# Pairing with a strand edge on a GNAT acetyltransferase

The exposed edge of a β-strand poses a chemical problem: its backbone groups can hydrogen-bond to water, so a binder must replace those bonds while fitting its side chains to the surface alongside. Here the edge lies beside helices on an acetyltransferase (GNAT) family protein, and the binder is a 74-residue minibinder. All structures and binding outcomes below come from a model, and none is measured.

Target sequence: MTYGVRWAHSDEASSVADLLSAFHREFDAPTPEHAVLTDRVTQLLRQDTTWALVAGKPACALALVTVRTNVWHPGGVALLDELYVAPDRRGQGIGSAMMTELARRVRAEGIGLLEVNVDEPDVDAIRFYERHCFLASEPGSSDRAFYLWQEFCAGRMRP

Starting binder: SDEETVREYVRLGLVTEEQAARHEPIAYIEDRDGNLLSVIVLARYPGEEDEDPAEPVVIPATDPRLIAYLAALQ

The predicted pose of the binder on its target:
Amino acid sequence: MTYGVRWAHSDEASSVADLLSAFHREFDAPTPEHAVLTDRVTQLLRQDTTWALVAGKPACALALVTVRTNVWHPGGVALLDELYVAPDRRGQGIGSAMMTELARRVRAEGIGLLEVNVDEPDVDAIRFYERHCFLASEPGSSDRAFYLWQEFCAGRMRP
Amino acid sequence: SDEETVREYVRLGLVTEEQAARHEPIAYIEDRDGNLLSVIVLARYPGEEDEDPAEPVVIPATDPRLIAYLAALQ
């Protein structure tokens, strides 16, 4: 199976929005209207701190990343916000290829930490990230950190 | 097929026999215009959950052996 992996730019925001919508539909999550989502993605991709990596033509996979400043990592911290491969393209190494290129860019830009949040019951995702050298606990400890969140009235759309 | 391509990469010295035994899926990293930047040879489909992950093999598009191979495919 042959596929290309590339960094998407704001002129590809519609394709990125399509993949985000497909991801949400797979899990029955509410999704903004396509035009709204495309506009949000366009604005984000014009910033140096939002990256989109896509695979395939037409695009069948997406990694969406936010880079933030951080007091402990002078080059910043990258958070993998979304990782999605279309169901009929899974099992072909596409996720692994995107993670490999993401790691390359993180290193090339001097970013000191790459993060992802994973639901505890999603054992397959946890295994995938562990194969890509993500840690769920400090070395020498079995204690895990929890992702905790609080929404406010003007917050994001809920599932 | 990716298997045929990995065998050619071994013949050309782009990957070792040991690497080929643990890798098969091929990905192409491209710039925004579709130009090749590198080829990634990934670990084989993980059918066994307790295997250690293999490091991917990254072949830059500037490797003369890869350039010659790709030119010959046209």

Each step edits the running best, and its edits are carried forward only if they improve on it.

## The binder's first strand and its surroundings

Is the P25A/E51P variant predicted to bind worse than the running best, here the starting design? No, it is better, and both edits are kept. In the binder's first strand, Pro25 only grazes target Gln92, whereas Ala25 rests against target Met1 and Tyr3. Binder Ile26 gains a backbone hydrogen bond to Met1, perhaps because removing proline eases strand pairing. Loop position 51 makes no lasting contact either way, but its share of the gain is unknown.

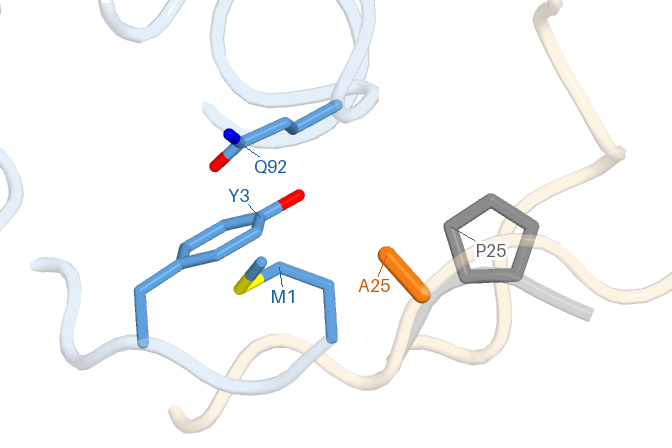
P25A near target Met1, Tyr3 and Gln92, with the old side chain gray, the new one orange and the target blue. The close-ups each come from a single predicted structure, whose polar contacts are dashed; a bond that most other predictions lack is treated as absent in the text.

What does D2E/E30Y do to predicted binding? It strengthens it greatly, and both edits carry forward. Glu2, in the binder's helix, keeps aspartate's hold on target Met1 and adds a hydrogen bond to Thr2. Binder Tyr30 extends the backbone pairing from target Val5 to Trp7 and lies against Arg6, a common partner for aromatic rings. Either edit could drive the gain.

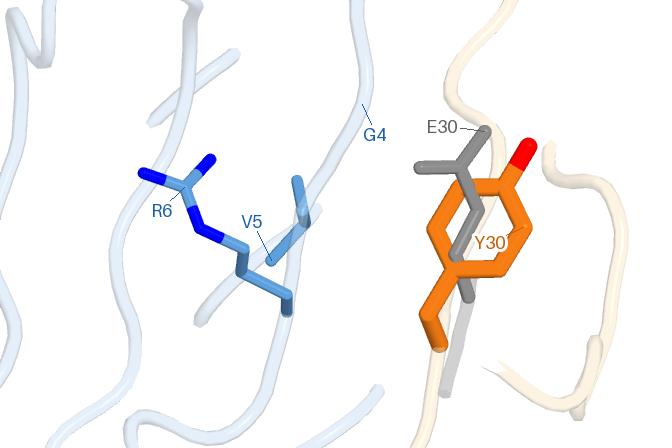
E30Y beside target Gly4, Val5 and Arg6.

Is I26V/P56T harmful or helpful to the modelled complex? Neither; it is roughly neutral. Binder Val26 keeps isoleucine's backbone bonds to target Met1 and Tyr3, which need no particular side chain. In the binder's third strand, Thr56 meets target Thr100 more lightly than proline does.

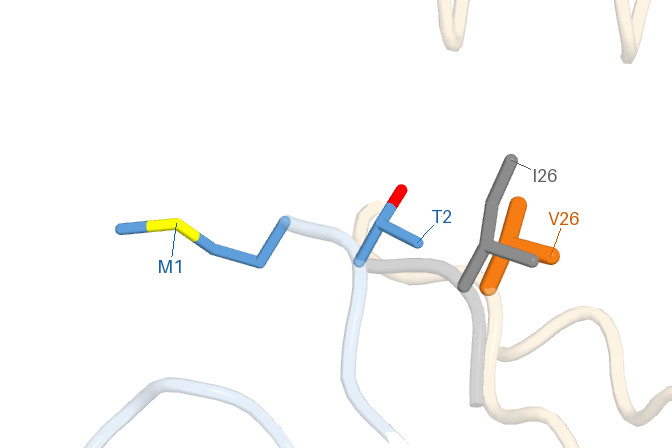
I26V near target Met1 and Thr2.

Where does A27M/P56H land in the predictions relative to the running best? Far below it. Binder Ala27 touches target Tyr3, and methionine reaches on to Ile94 and Ala97, but binder Ala25 loses Tyr3. Binder His56 trades proline's contact with target Thr100 for a hydrogen bond to Ser96. Crowding at position 27 is one possible cause.

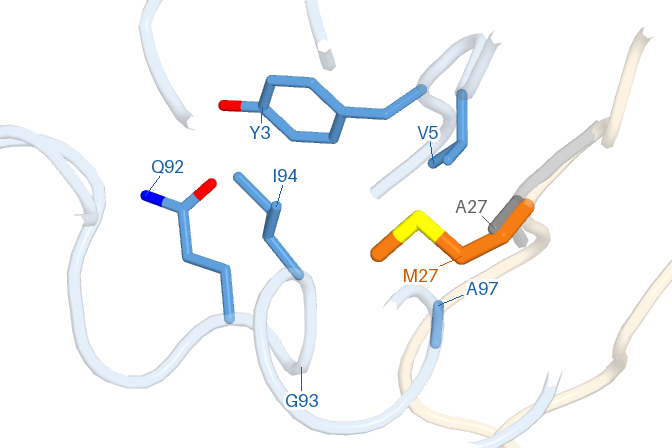
A27M among target Tyr3, Val5, Ile94 and Ala97.

True or false: Y28L/Y45P is predicted to bind less tightly than the running best. False; binding is roughly equal. Binder Leu28 preserves tyrosine's contact with target Thr2 and its backbone bonds to Tyr3 and Val5. In the binder's long loop, Pro45 gives up tyrosine's contact with target Arg131, and Glu48 loses its salt bridge to that arginine. Neither ring appears essential.

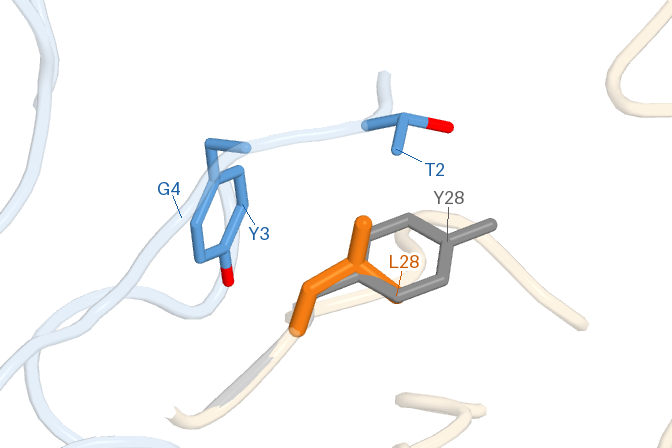
Y28L alongside target Thr2, Tyr3 and Gly4.

Is A27V expected to bind worse than the running best? Yes, much worse. Valine adds target Val5 and Ala97 to alanine's contact with Tyr3, yet binder Ala25 loses Tyr3 and binder Leu42 loses target Ser96. This lone edit suggests that even modest bulk here wedges the surfaces apart.

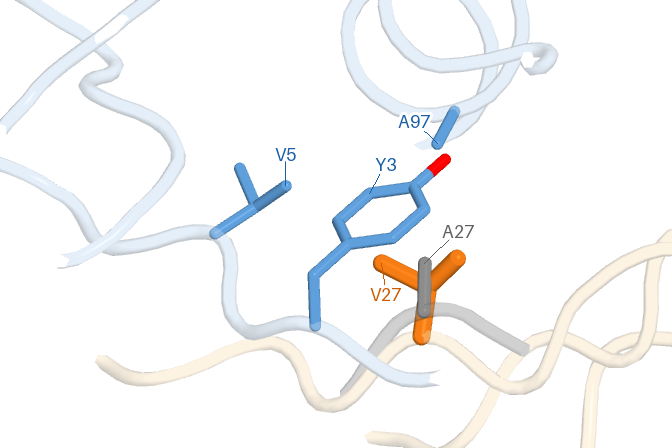
A27V facing target Tyr3, Val5 and Ala97.

## The second strand and the target's helix

What does I40M do to computed binding? Nothing notable. Binder Ile40 sits against target Thr100, and flexible methionine spreads to Ala97 and Glu101 as well, while binder Leu42 loses target Ser96. The position seems to have spare room, but filling it earns nothing.

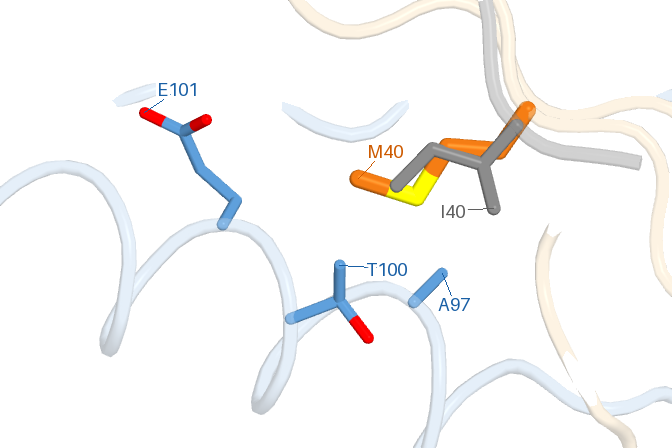
I40M against target Ala97, Thr100 and Glu101.

Is L42F predicted to harm or help the complex? It is very harmful. Binder Leu42 covers target Gly93, Ser96 and Ala97, while phenylalanine keeps only the last two. Binder Glu48 also loses target Arg131, and binder Pro56 loses Thr100. The rigid ring probably fits this helix surface poorly and shifts its neighbours.

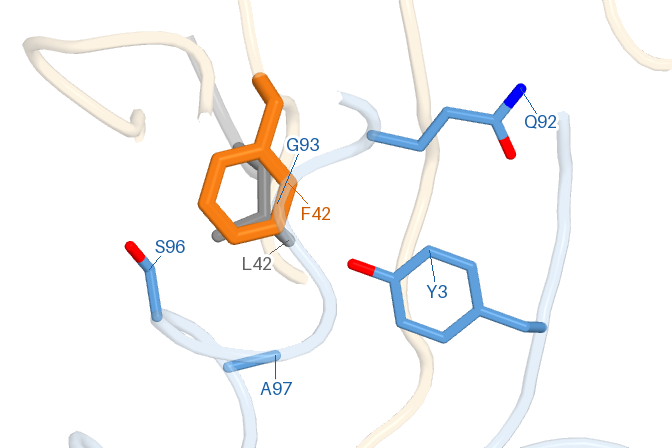
L42F near target Gly93, Ser96 and Ala97.

## The ends of the first strand and the loops

Where does the model place A25K relative to the running best? Far below it. Binder Ala25 nestles against target Met1 and Tyr3, but with lysine the model finds no reliable binding arrangement. A long, charged chain plausibly suits this nonpolar spot badly, though no contacts are available to confirm that.

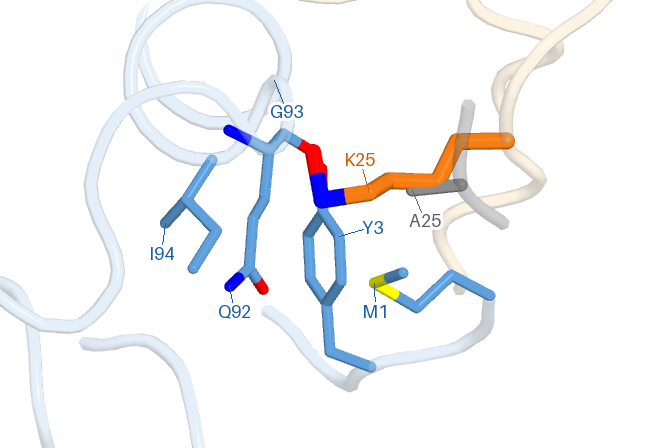
A25K near target Met1, Tyr3 and Gln92.

True or false: E24D/E48M is expected to bind less tightly than the running best. True, by a wide margin. Binder Asp24 retains glutamate's backbone bond to target Met1. Uncharged Met48 in the binder's loop forfeits glutamate's salt bridges to target Arg127 and Arg131. That loss may matter, but the edits are not separated.

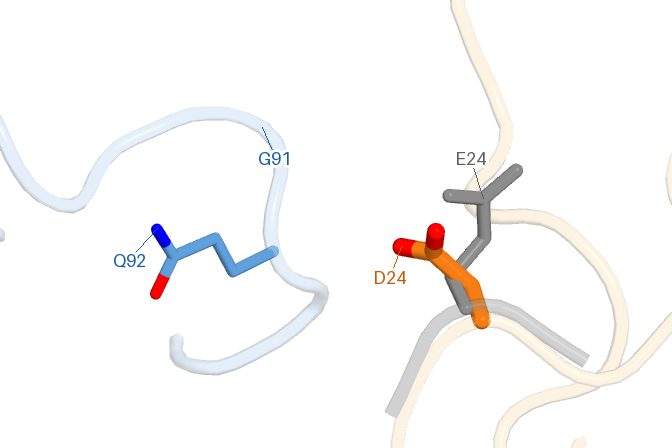
E24D near target Gly91 and Gln92.

Is E2F/R32W worse than the running best at binding, as modelled? Yes, it is worse. Binder Phe2 still touches target Met1 but cannot make glutamate's hydrogen bonds to Met1 and Thr2. Binder Trp32 lies against target Trp7 and His9 without arginine's hydrogen bond to His9. Nonpolar contact seems a poor exchange for these polar links.

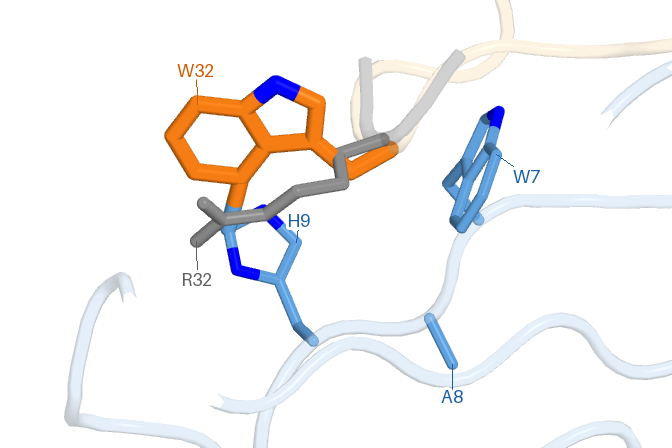
R32W beside target Trp7, Ala8 and His9.

What does E24D/A54Q do to predicted binding? It weakens it sharply. This time binder Asp24 loses the backbone bond to target Met1, and binder Gln54 loses alanine's backbone bond to target Ser96. Both variants carrying Asp24 fare badly, which casts suspicion on it, although each includes another edit.

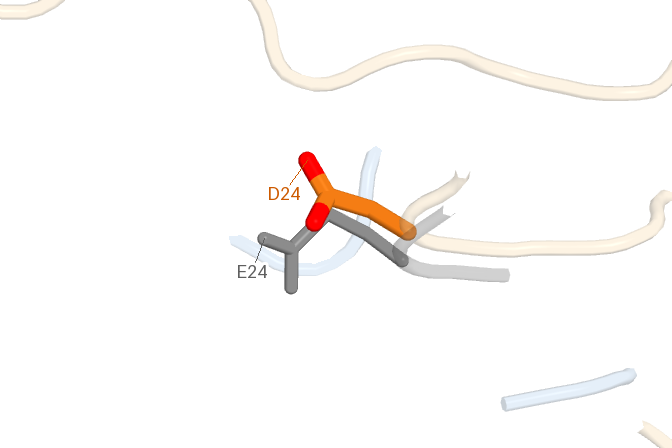
E24D, with no target residue close enough to be drawn.

Is L42F/A54S harmful or helpful to the computed complex? Strongly harmful. Binder Phe42 keeps leucine's target partners this time, but binder Ser54 loses alanine's bond to target Ser96, and binder Tyr30 lets go of target Arg6 and Trp7. L42F is very costly alone, so the serine need not be to blame.

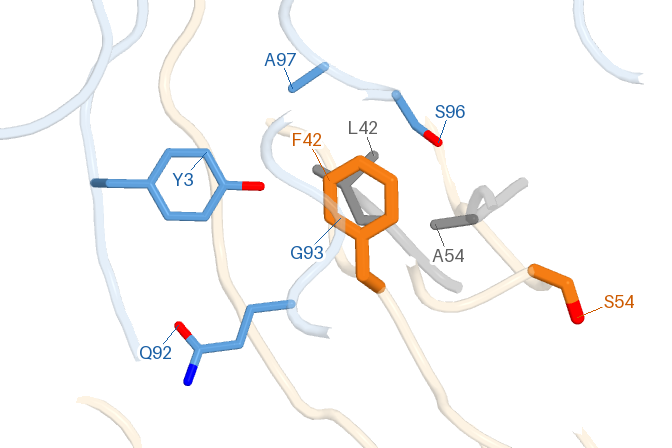
L42F/A54S near target Gly93, Ser96 and Ala97.

Where is A25V/Y30L predicted to land against the running best? Far below it. Binder Val25 touches target Met1 and Tyr3 as alanine does. Binder Leu30 keeps the backbone bond to target Val5 but loses tyrosine's links to Arg6 and Trp7. The shortened pairing is a likely contributor, though valine's bulk may also count.

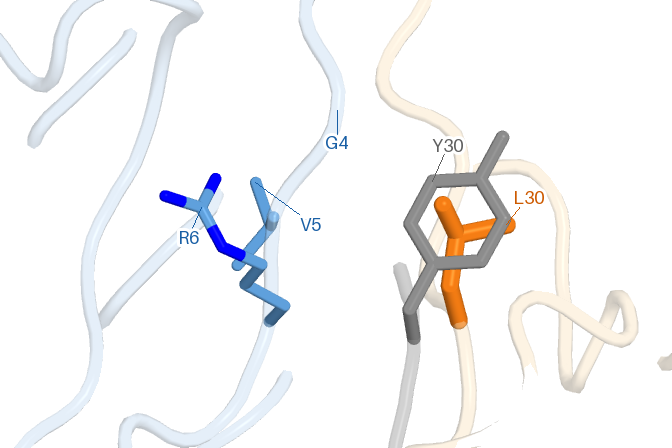
Y30L beside target Gly4, Val5 and Arg6.

## The flanks, the strand's inner face and the long loop

True or false: L37M/Y45W binds less tightly than the running best in the model. True. Like leucine, binder Met37 only brushes target Trp7, Glu101 and Arg104, and binder Trp45 meets target Arg131 as tyrosine does. Binder Leu42 loses target Ser96, but that also happens in neutral steps, so the contacts leave the drop unexplained.

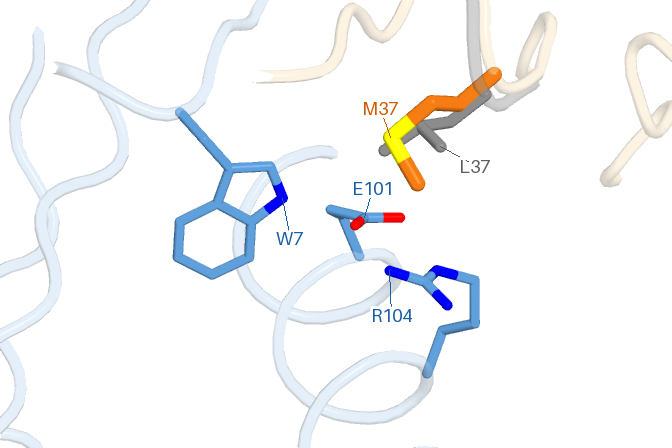
L37M near target Trp7, Glu101 and Arg104.

Is A25Y/Y28I predicted to bind worse than the running best? Yes, it is worse. Binder Tyr25 keeps alanine's partners, reaches target Gln92 and hydrogen-bonds to the Gly91 backbone, while binder Ile28 preserves tyrosine's contacts. However, binder Glu48 loses target Arg131 and binder Asp52 loses its bond to Gly93, so the ring may displace the loop.

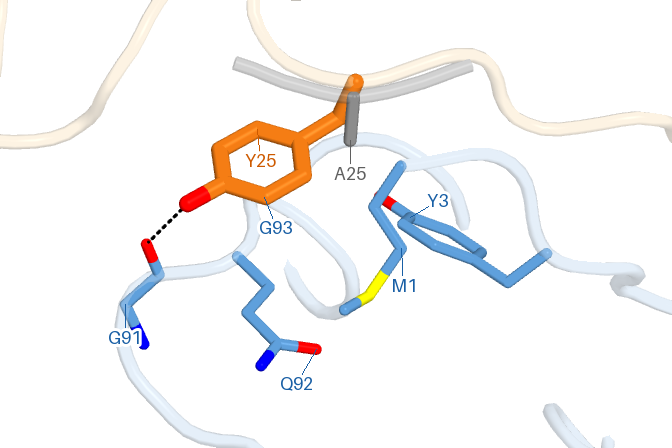
A25Y among target Met1, Tyr3, Gly91 and Gln92.

What does A27K/D52S do to expected binding? It weakens it severely, and the model cannot place the binder with any certainty. Lysine brings bulk and charge to where binder Ala27 meets target Tyr3. Serine removes the carboxylate of binder Asp52, which hydrogen-bonds to the backbone of target Gly91 and Gly93. Either change could be responsible.

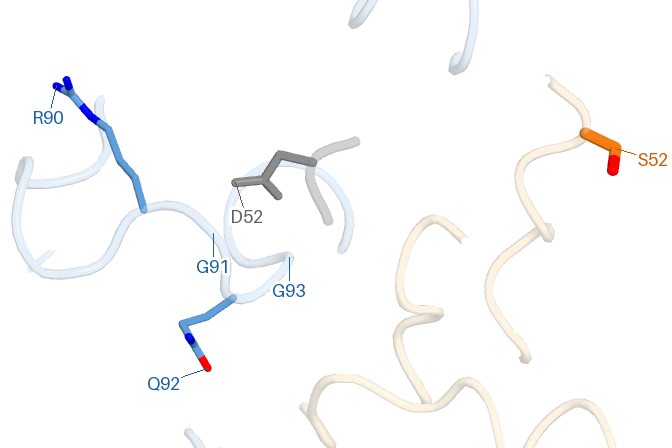
D52S, laid onto the earlier design's pose, near target Arg90, Gly91, Gln92 and Gly93.

Is P53I harmful or helpful to the predicted complex? Helpful, and it joins the running best. Pro53 in the binder's loop touches target Phe128 and Arg131, and isoleucine adds Arg127. It probably covers the aromatic ring and the arginines' nonpolar stems more fully. The gain comes even though binder Asp50 nears the like-charged target Asp124 and binder Asp52 loses its bond to Gly93.

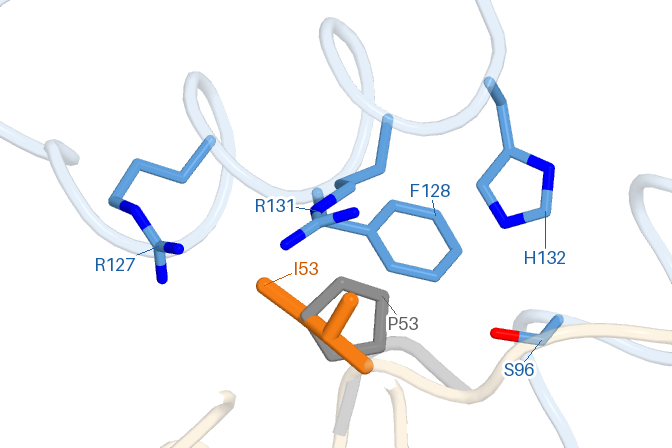
P53I beside target Arg127, Phe128 and Arg131.

Where does A27I/P51F fall in the predictions relative to the running best? Far below it. Binder Phe51 settles against target Gly91, Gln92 and Gly93, which proline only skims, and gains a backbone bond to Gly93. Binder Ile27 adds target Val5 and Ala97 while binder Ala25 loses Tyr3. This echoes A27V, making position 27 the likelier cause.

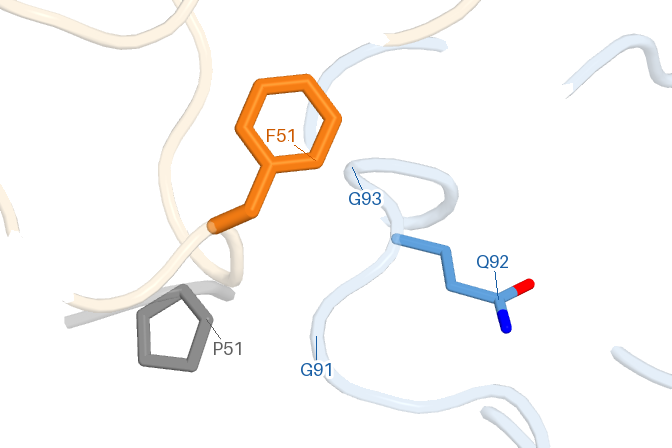
P51F against target Gly91, Gln92 and Gly93.

## The whole interface

The best design overall carries D2E/P25A/E30Y/E51P/P53I. It is predicted to bind far better than the start, with a confidently modelled interface.

Final binder: SEEETVREYVRLGLVTEEQAARHEAIAYIYDRDGNLLSVIVLARYPGEEDPDIAEPVVIPATDPRLIAYLAALQ

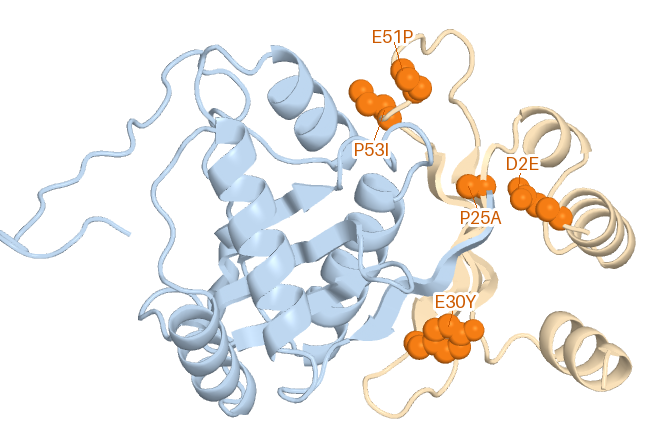
The final complex, with the target pale blue, the binder pale orange and the side chains that differ from the start as orange spheres.

The predictions favor a binder strand, positions 24 to 30, whose backbone pairs with the target from Met1 to Trp7. Facing target Tyr3, they favor alanine at binder positions 25 and 27, while positions 26 and 28 seem to tolerate similar hydrophobic replacements. They also favor Tyr30 against target Arg6, with polar Glu2 and Arg32 at the ends, though these were only tested in paired edits.

Against the target's helices, the predictions favor leucine at binder position 42, isoleucine or methionine at 40, and a branched hydrophobic side chain at 53 over target Phe128. The best design also keeps binder Glu48 for salt bridges to target Arg127 and Arg131, and Asp52 and Ala54 for hydrogen bonds to target Gly91 and Ser96.

The clearest things to avoid are bulk at binder position 27, lysine at 25 and phenylalanine at 42, with Asp24 also suspect. On this surface, a side chain that touches more of the target often dislodges its neighbours and lowers predicted binding.